Side-chain changes in a minibinder against a bacterial YdhG-like domain-containing protein

Target, a bacterial YdhG-like domain-containing protein: MAKSENKTKPEPVDPAAMIASVEHPQRRADAEVLLPLFTRITGWPAQMWGPAIVGFGRYHYKYDSGREGDFMVTGFSPRKSYTSVYILPGYRDLSEPLSRLGKVKHGKSCLNINKLADIDMDVLEEMVRDGVAYMKANYTTAAR

Starting minibinder: MKFKDMSQFDQFELADEFEDAFLEAVEKNKVTLEDFESFYKSFFKDFLKSKGVPYDSDAISYFGIHNHHFLQEILRRLRQ

Co-folded model of the target and the binder:
């Protein structure tokens, strides 16, 4: 019996489908570069963390209250105005590689990149590898 | 202004500003592992109020994701 009424809006169920659905051409093109890059760097499969974040790896966290859960080790998110990259585990001093990276804004644990052409992709790869290595050394991580 | 109505650049800047303010507060107040979560929740609500941003699910979700690794690293160091 065929579906006679499909009112379901497309929802990105896998990361490649979500990326293909990104409206902004620059965000979409950059995400298409980052997906295989992070997959190669981490050796982990990509999976969605909520509607907009492409995540790699998993680790378990607990608060002293007993509240706990899982989160991605690293990842990226194509946003309307920029791409967010989650590669800075904690508030380490990363001023040296950031000084070589190029045009970005950054917080303690993530970057905002207007477009990949603004940055040195070899430095980005270095930072992602370093961030993942830090997580593996200090947290219990898994592929998924 | 509601968080979801801010530009994405302003959303990022606010969450980044929070990280700087929070880290300073944790150090200044010598926040302990036992007090960390309650201190974080109280500080976050006060921070948003000081910026005229309502405490709602959009802000909670965004900051939780934006600040996640930062918060976990503080906790890890407090456990050392």
């Amino acid at each position: 019996m065929a579906k006679s009424e499909n009112k379901t809006k497309p929802e990105p169920v896998d990361p490649a489908a979500m990326i293909a659905s990104v409206e902004h051409p620059q965000r979409r093109a950059d995400a298409e570069v980052l997906l295989p890059l992070f997959t190669r760097i981490t050796g982990w499969p990509a999976q969605m963390w909520g509607p907009a974040i492409v995540g790699f790896g998993r680790y378990h966290y607990k608060y002293d209250s007993g509240r706990e859960g899982d989160f991605m080790v690293t990842g990226f998110s194509p946003r309307k105005s920029y791409t967010s990259v989650y590669i800075l585990p904690g508030y380490r001093d990363l001023s040296e590689p950031l000084s070589r990276l190029g045009k970005v804004k950054h917080g303690k644990s993530c970057l905002n990149i207007n477009k990949l052409a603004d940055i040195d992709m070899d430095v980005l790869e270095e930072m992602v590898r370093d961030g993942v290595a830090y997580m593996k050394a200090n947290y219990t991580t898994a592929a998924r | 202004m509601k968080f979801k109505d801010m530009s994405q650049f302003d959303q990022f800047e606010l969450a980044d500003e929070f990280e700087d303010a929070f880290l300073e507060a944790v150090e200044k107040n010598k926040v302990t592992l036992e007090d960390f979560e309650s201190f974080y929740k109280s500080f976050f609500k006060d921070f948003l109020k000081s910026k005229g941003v309502p405490y709602d699910s959009d802000a909670i979700s965004y900051f939780g994701i934006h600040n996640h690794h930062f918060l976990q690293e503080i906790l890890r160091r407090l456990r050392q």

All structures here are computed, and every effect on binding is a prediction rather than a measurement.

1. With E19D and E73Y, the design is predicted to bind far more weakly than the starting sequence, which remains the baseline. In the baseline, binder Glu19 in helix 1 hydrogen-bonds to the backbone of target Lys108, and binder Glu73 in helix 3 to target Tyr134 and Tyr139. The variant cannot be placed reliably on the target, so its contacts are unknown. Aspartate may fall short of the backbone, or tyrosine may crowd the two target rings.

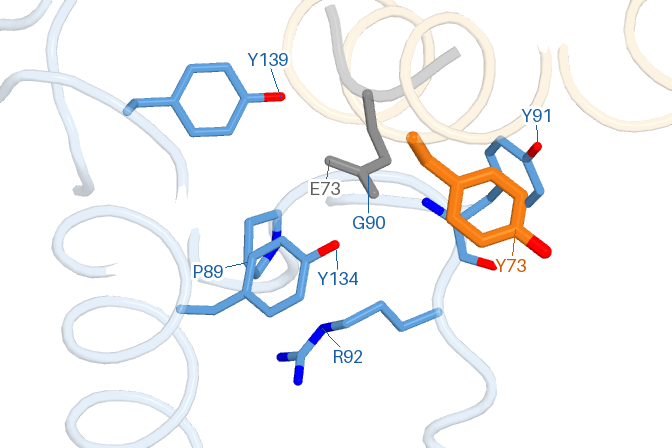
E73Y overlaid on the baseline pose, with the old side chain gray, the new one orange and target residues, including Tyr91, Tyr134 and Tyr139, blue. In every panel, a dashed line is a polar contact in that particular model; the text follows the consensus of the predictions, so the two can differ.

2. F12S and R76Y give much weaker predicted binding. The binder's Phe12, in helix 1, rests against target Lys105, His106, Cys110 and Asn112, while its Arg76, in helix 3, hydrogen-bonds to target Tyr134 and Asn138. No dependable complex emerges, but serine would remove most of the packing surface, and tyrosine lacks arginine's flexible reach.

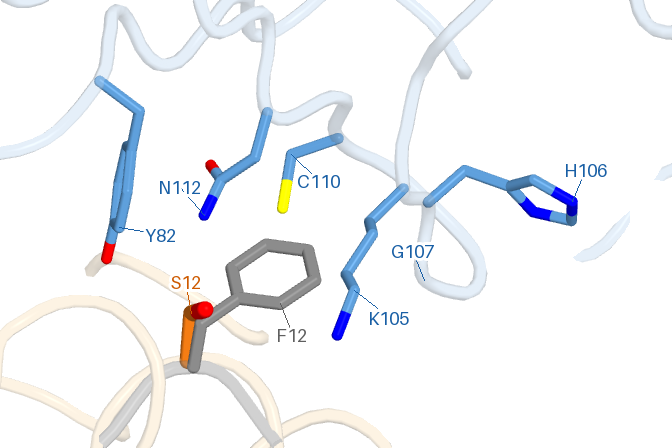
F12S on the baseline pose, near target Lys105, His106, Cys110 and Asn112.

3. The design carrying H69Y and F70S, both in helix 3, is predicted to bind more weakly. Binder Tyr69 keeps histidine's contact with target Phe71 and its bond to the Met72 backbone, but trades target Tyr59, Met135 and a Val73 backbone bond for Tyr86, Leu88 and Ser109. Binder Ser70 hydrogen-bonds to target Ser109 but gives up phenylalanine's packing against Tyr91 and Lys108. The new contacts apparently do not repay the lost ones, and the baseline stands.

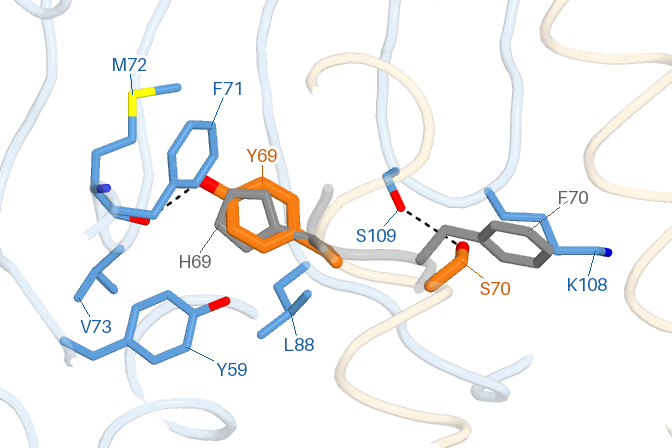
H69Y and F70S among target Tyr59, Phe71, Met72, Lys108 and Ser109.

4. Combining F12Y with Q72A sharply weakens predicted binding. Binder Gln72, in helix 3, lies against target Tyr59 and Tyr61 and hydrogen-bonds to Tyr63, interactions that alanine would largely forfeit. The hydroxyl added at binder position 12 may also fit poorly, though without a credible bound structure neither explanation can be checked.

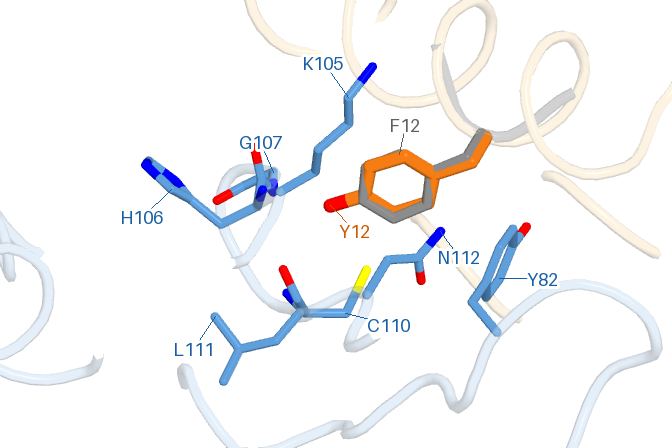
F12Y superimposed on the baseline, beside target His106, Cys110 and Asn112.

5. F12Y paired with H66M is predicted to bind much more weakly, and its placement is uncertain. In the baseline, binder His66 in helix 3 touches target Cys110 and makes a backbone hydrogen bond to Ser109. Binder Phe12 also meets that cysteine, so both changes alter one patch. Tyrosine at position 12 is shared with design 4, which casts suspicion on it without isolating its effect.

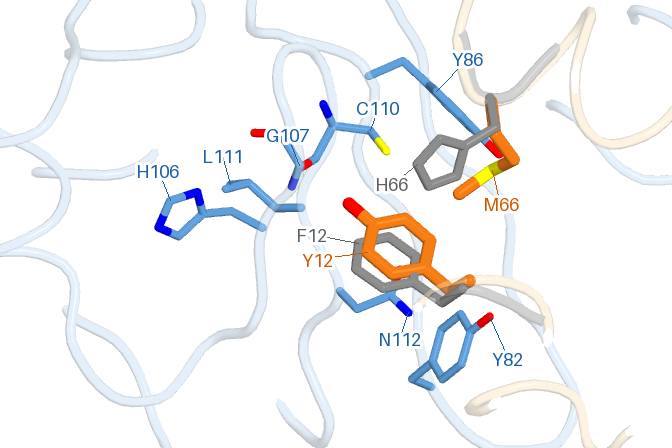
F12Y and H66M on the baseline pose, around target Tyr86, Cys110 and Asn112.

6. After H68K and R76W, predicted binding is far weaker. Binder His68, in helix 3, hydrogen-bonds to target Tyr59 and nestles against Tyr59, Tyr61 and Phe71, an aromatic cluster that may suit a compact ring better than a charged chain. Tryptophan is unlikely to reproduce binder Arg76's bonds to target Tyr134 and Asn138. The new contacts cannot be assigned.

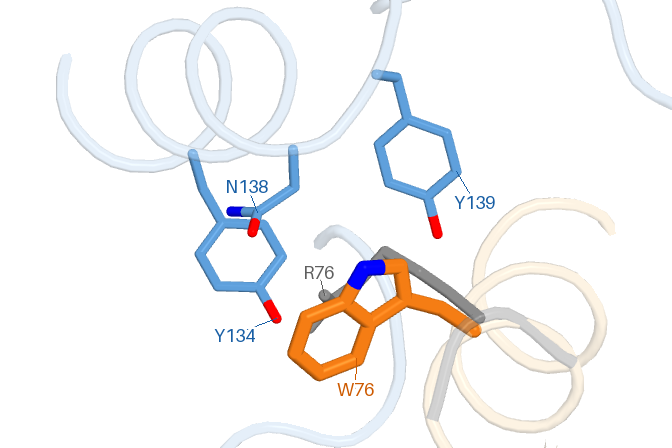
R76W overlaid on the baseline, next to target Tyr134, Asn138 and Tyr139.

7. F12N and Q72L yield a design expected to bind much more weakly, with no well-defined pose. Asparagine offers less surface than binder Phe12 to the patch around target Cys110. Leucine roughly matches binder Gln72 in size, but its side chain cannot hydrogen-bond to target Tyr63. Either loss could account for the result.

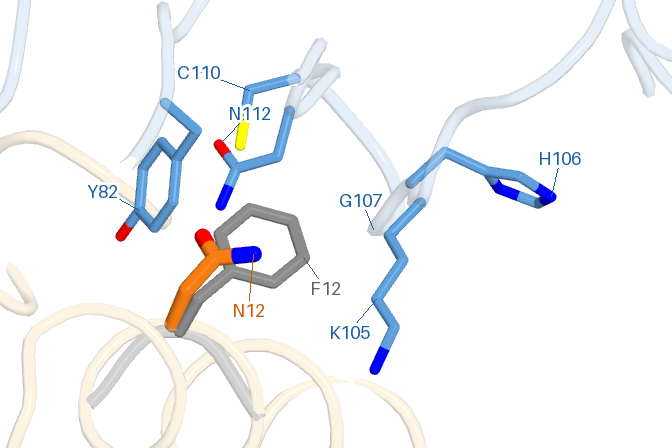
F12N in the baseline pose, facing target His106, Cys110 and Asn112.

8. Introducing E19W and F36I greatly weakens predicted binding, so the starting sequence is still the baseline. Binder Glu19 can accept a hydrogen bond from the backbone of target Lys108, a role that tryptophan's ring cannot fill. Binder Phe36, in helix 2, leans on target Tyr63, which isoleucine may cover less well. The modelled complex is too uncertain to confirm either idea.

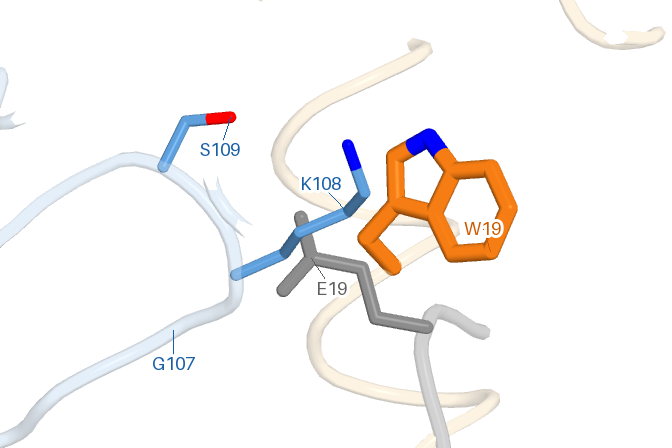
E19W with target Gly107, Lys108 and Ser109.

9. With Q8E and H66N, the design is predicted to bind more tightly and becomes the baseline. Binder Glu8, in helix 1, keeps glutamine's hydrogen bonds with the target loop from Lys80 to Tyr82, and adds a salt bridge to target Arg79 and another bond to Ser81. Binder Asn66 only grazes target Ser109 and Cys110, and binder Asp16 loses contact with target Gly107. A carboxylate beside this basic loop plausibly explains the gain, although neither change is tested alone.

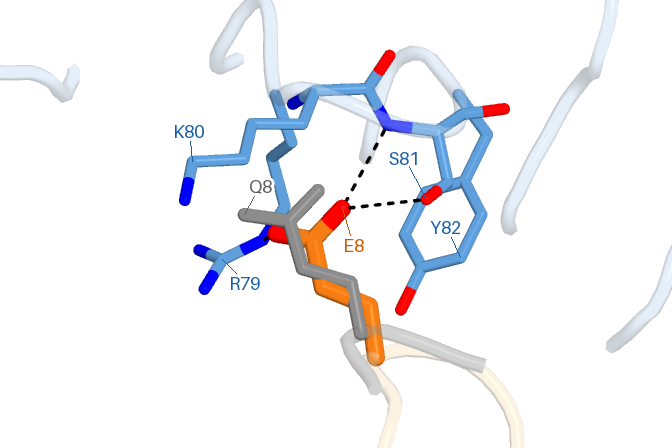
Q8E with target Arg79, Lys80, Ser81 and Tyr82.

10. Adding I65T and F70Q to the new baseline makes predicted binding far weaker and leaves the pose unresolved. In helix 3, binder Ile65 contacts target Ile53 and Tyr86, and binder Phe70 contacts target Tyr91 and Lys108. Both replacements are smaller and more polar, so they probably sacrifice hydrophobic packing, as serine at position 70 appears to in design 3.

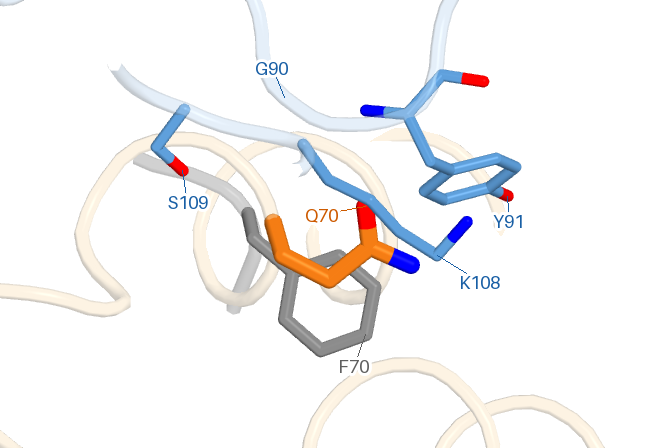
F70Q superimposed on the baseline, near target Tyr91, Lys108 and Ser109.

11. The E73R and R76G design is predicted to bind much more weakly. Binder Glu73 and Arg76, a helical turn apart, both hydrogen-bond to target Tyr134 and also engage Tyr139. No trustworthy structure shows what replaces this network. Reversing one charge and removing the other side chain could dismantle it, and glycine may also loosen the helix.

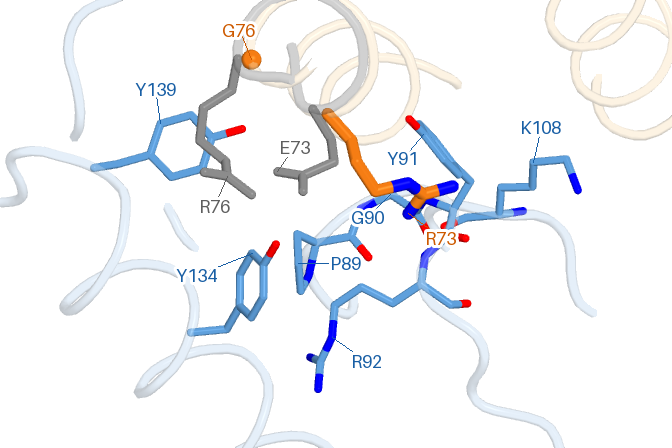
E73R and R76G on the baseline pose, with target Tyr91, Tyr134 and Tyr139.

12. For L33V with E73K, computed binding is far weaker and no clear binding mode appears. Binder Leu33, in helix 2, touches only target Asp64, whereas binder Glu73 bonds to target Tyr134 and Tyr139. Lysine's charged amine cannot accept hydrogen bonds from their hydroxyls. Together with designs 1 and 11, this suggests that position 73 favors a carboxylate.

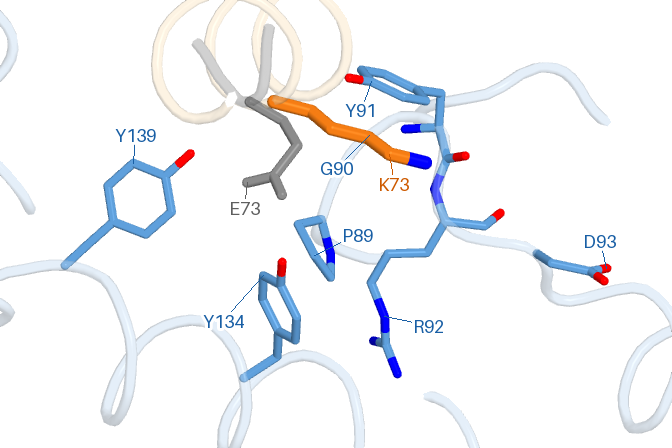
E73K overlaid on the baseline, among target Tyr91, Arg92, Tyr134 and Tyr139.

13. E8H and R76K produce a steep drop in predicted binding, with the new contacts undetermined. Histidine removes the negative charge that binder Glu8 presents to target Arg79. Lysine preserves the charge of binder Arg76 but lacks its forked guanidinium group, which may be needed to reach both target Tyr134 and Asn138.

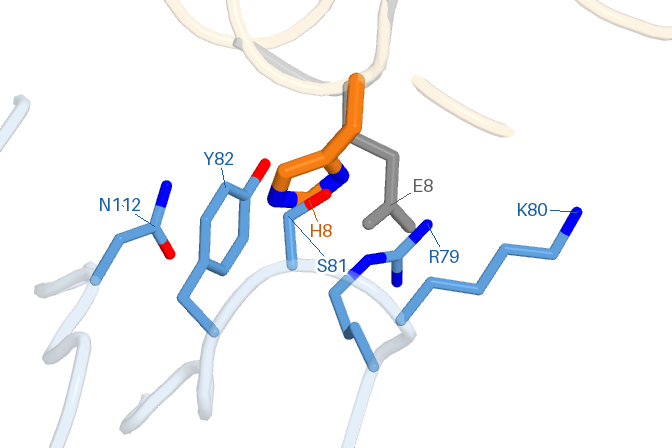
E8H in the baseline pose, beside target Arg79, Lys80, Ser81 and Tyr82.

14. A design bearing E8F and H69W is predicted to bind far more weakly. Phenylalanine cannot make the side-chain hydrogen bonds of binder Glu8. Binder His69 fits among target Tyr59, Phe71 and Leu88 while bonding to the Met72 backbone. Although the variant's position is uncertain, this result and design 3 both suggest that larger rings suit that site poorly.

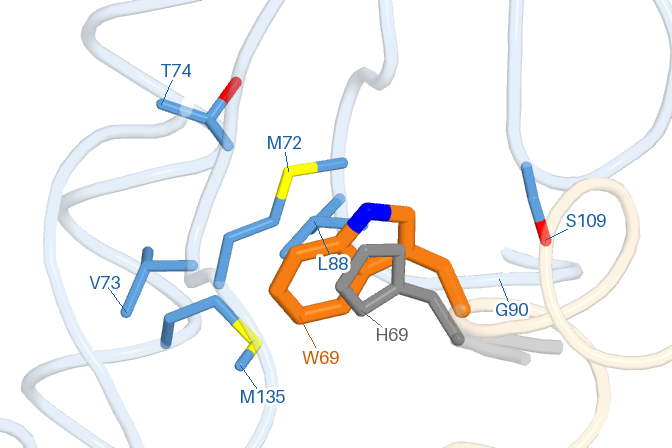
H69W superimposed on the baseline, with target Met72, Val73, Leu88 and Met135.

15. H68V together with Q72W leaves predicted binding much weaker, and design 9 remains the baseline. Binder His68 and Gln72 both touch target Tyr61 and hydrogen-bond to Tyr59 and Tyr63, respectively. Valine has no polar group to offer, and tryptophan may be too bulky among these rings, but no reliable pose is available to tell.

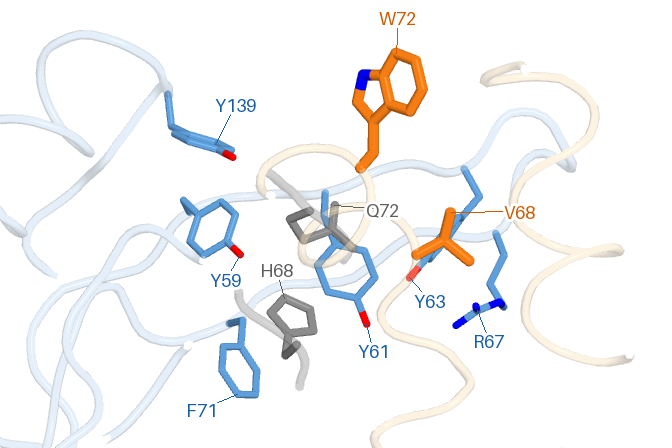
H68V and Q72W on the baseline pose, among target Tyr59, Tyr61, Tyr63 and Phe71.

16. L33S and I74M give a design predicted to bind more tightly, and both changes are kept. Binder Ser33 scarcely reaches target Asp64, while binder Met74, in helix 3, lies against target Tyr91 as isoleucine does. Elsewhere, binder Glu34 gains a backbone hydrogen bond to target Asp64, and binder Glu19 a bond to target Ser109. However, binder Phe12 loses contact with target Lys105, and binder Lys41 nears the like-charged target Arg67. A small repositioning may help, but the contacts do not clearly explain the gain.

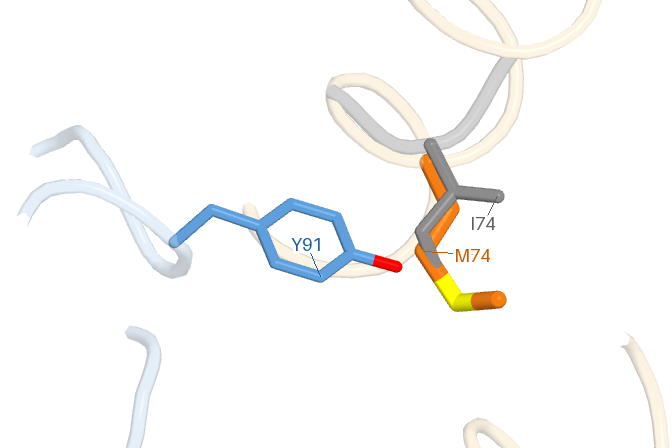
I74M beside target Tyr91.

The best design overall is design 16, which carries Q8E, L33S, H66N and I74M and is predicted to bind far more tightly than the starting minibinder.

Final sequence: MKFKDMSEFDQFELADEFEDAFLEAVEKNKVTSEDFESFYKSFFKDFLKSKGVPYDSDAISYFGINNHHFLQEMLRRLRQ

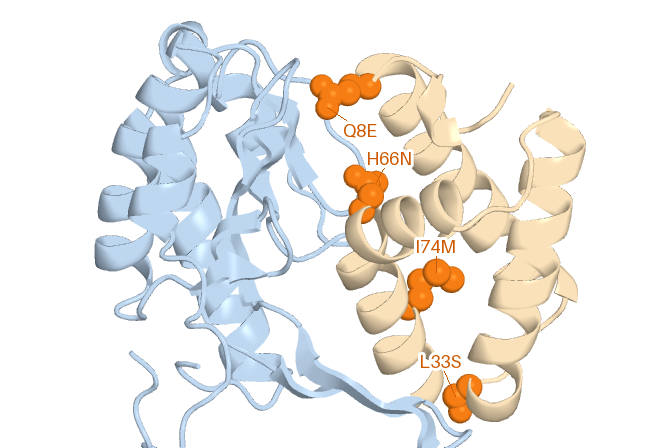
The final complex, with the target pale blue, the binder pale orange and the side chains changed by Q8E, L33S, H66N and I74M as orange spheres.

The predictions favor a binder whose helix 3 meets the target's tyrosine-rich surface with both hydrogen bonds and hydrophobic packing. On the binder, this means compact, polar rings at His68 and His69, an amide at Gln72, and a carboxylate and a guanidinium at Glu73 and Arg76, both directed at target Tyr134. Nonpolar side chains suit binder position 65, against target Ile53, and positions 70 and 74, against target Tyr91.

In helix 1, the models favor binder Glu8 at the target's Lys80 to Tyr82 loop, although its salt bridge to target Arg79 is absent from the final complex. They also favor binder Phe12 against target Cys110 and binder Glu19 at target Lys108. In helix 2, binder Phe36 supplies an aromatic partner for target Tyr63. Binder positions 33 and 66 accept small polar residues that make little contact.

The changes to avoid in the binder are those that accompany weaker predicted binding: polar replacements at 12, 65 or 70, larger rings at 69, loss of glutamate at 8, 19 or 73, and loss of the hydrogen-bonding groups of His68, Gln72 or Arg76. Because every design changes two residues at once, each single-position preference remains an inference.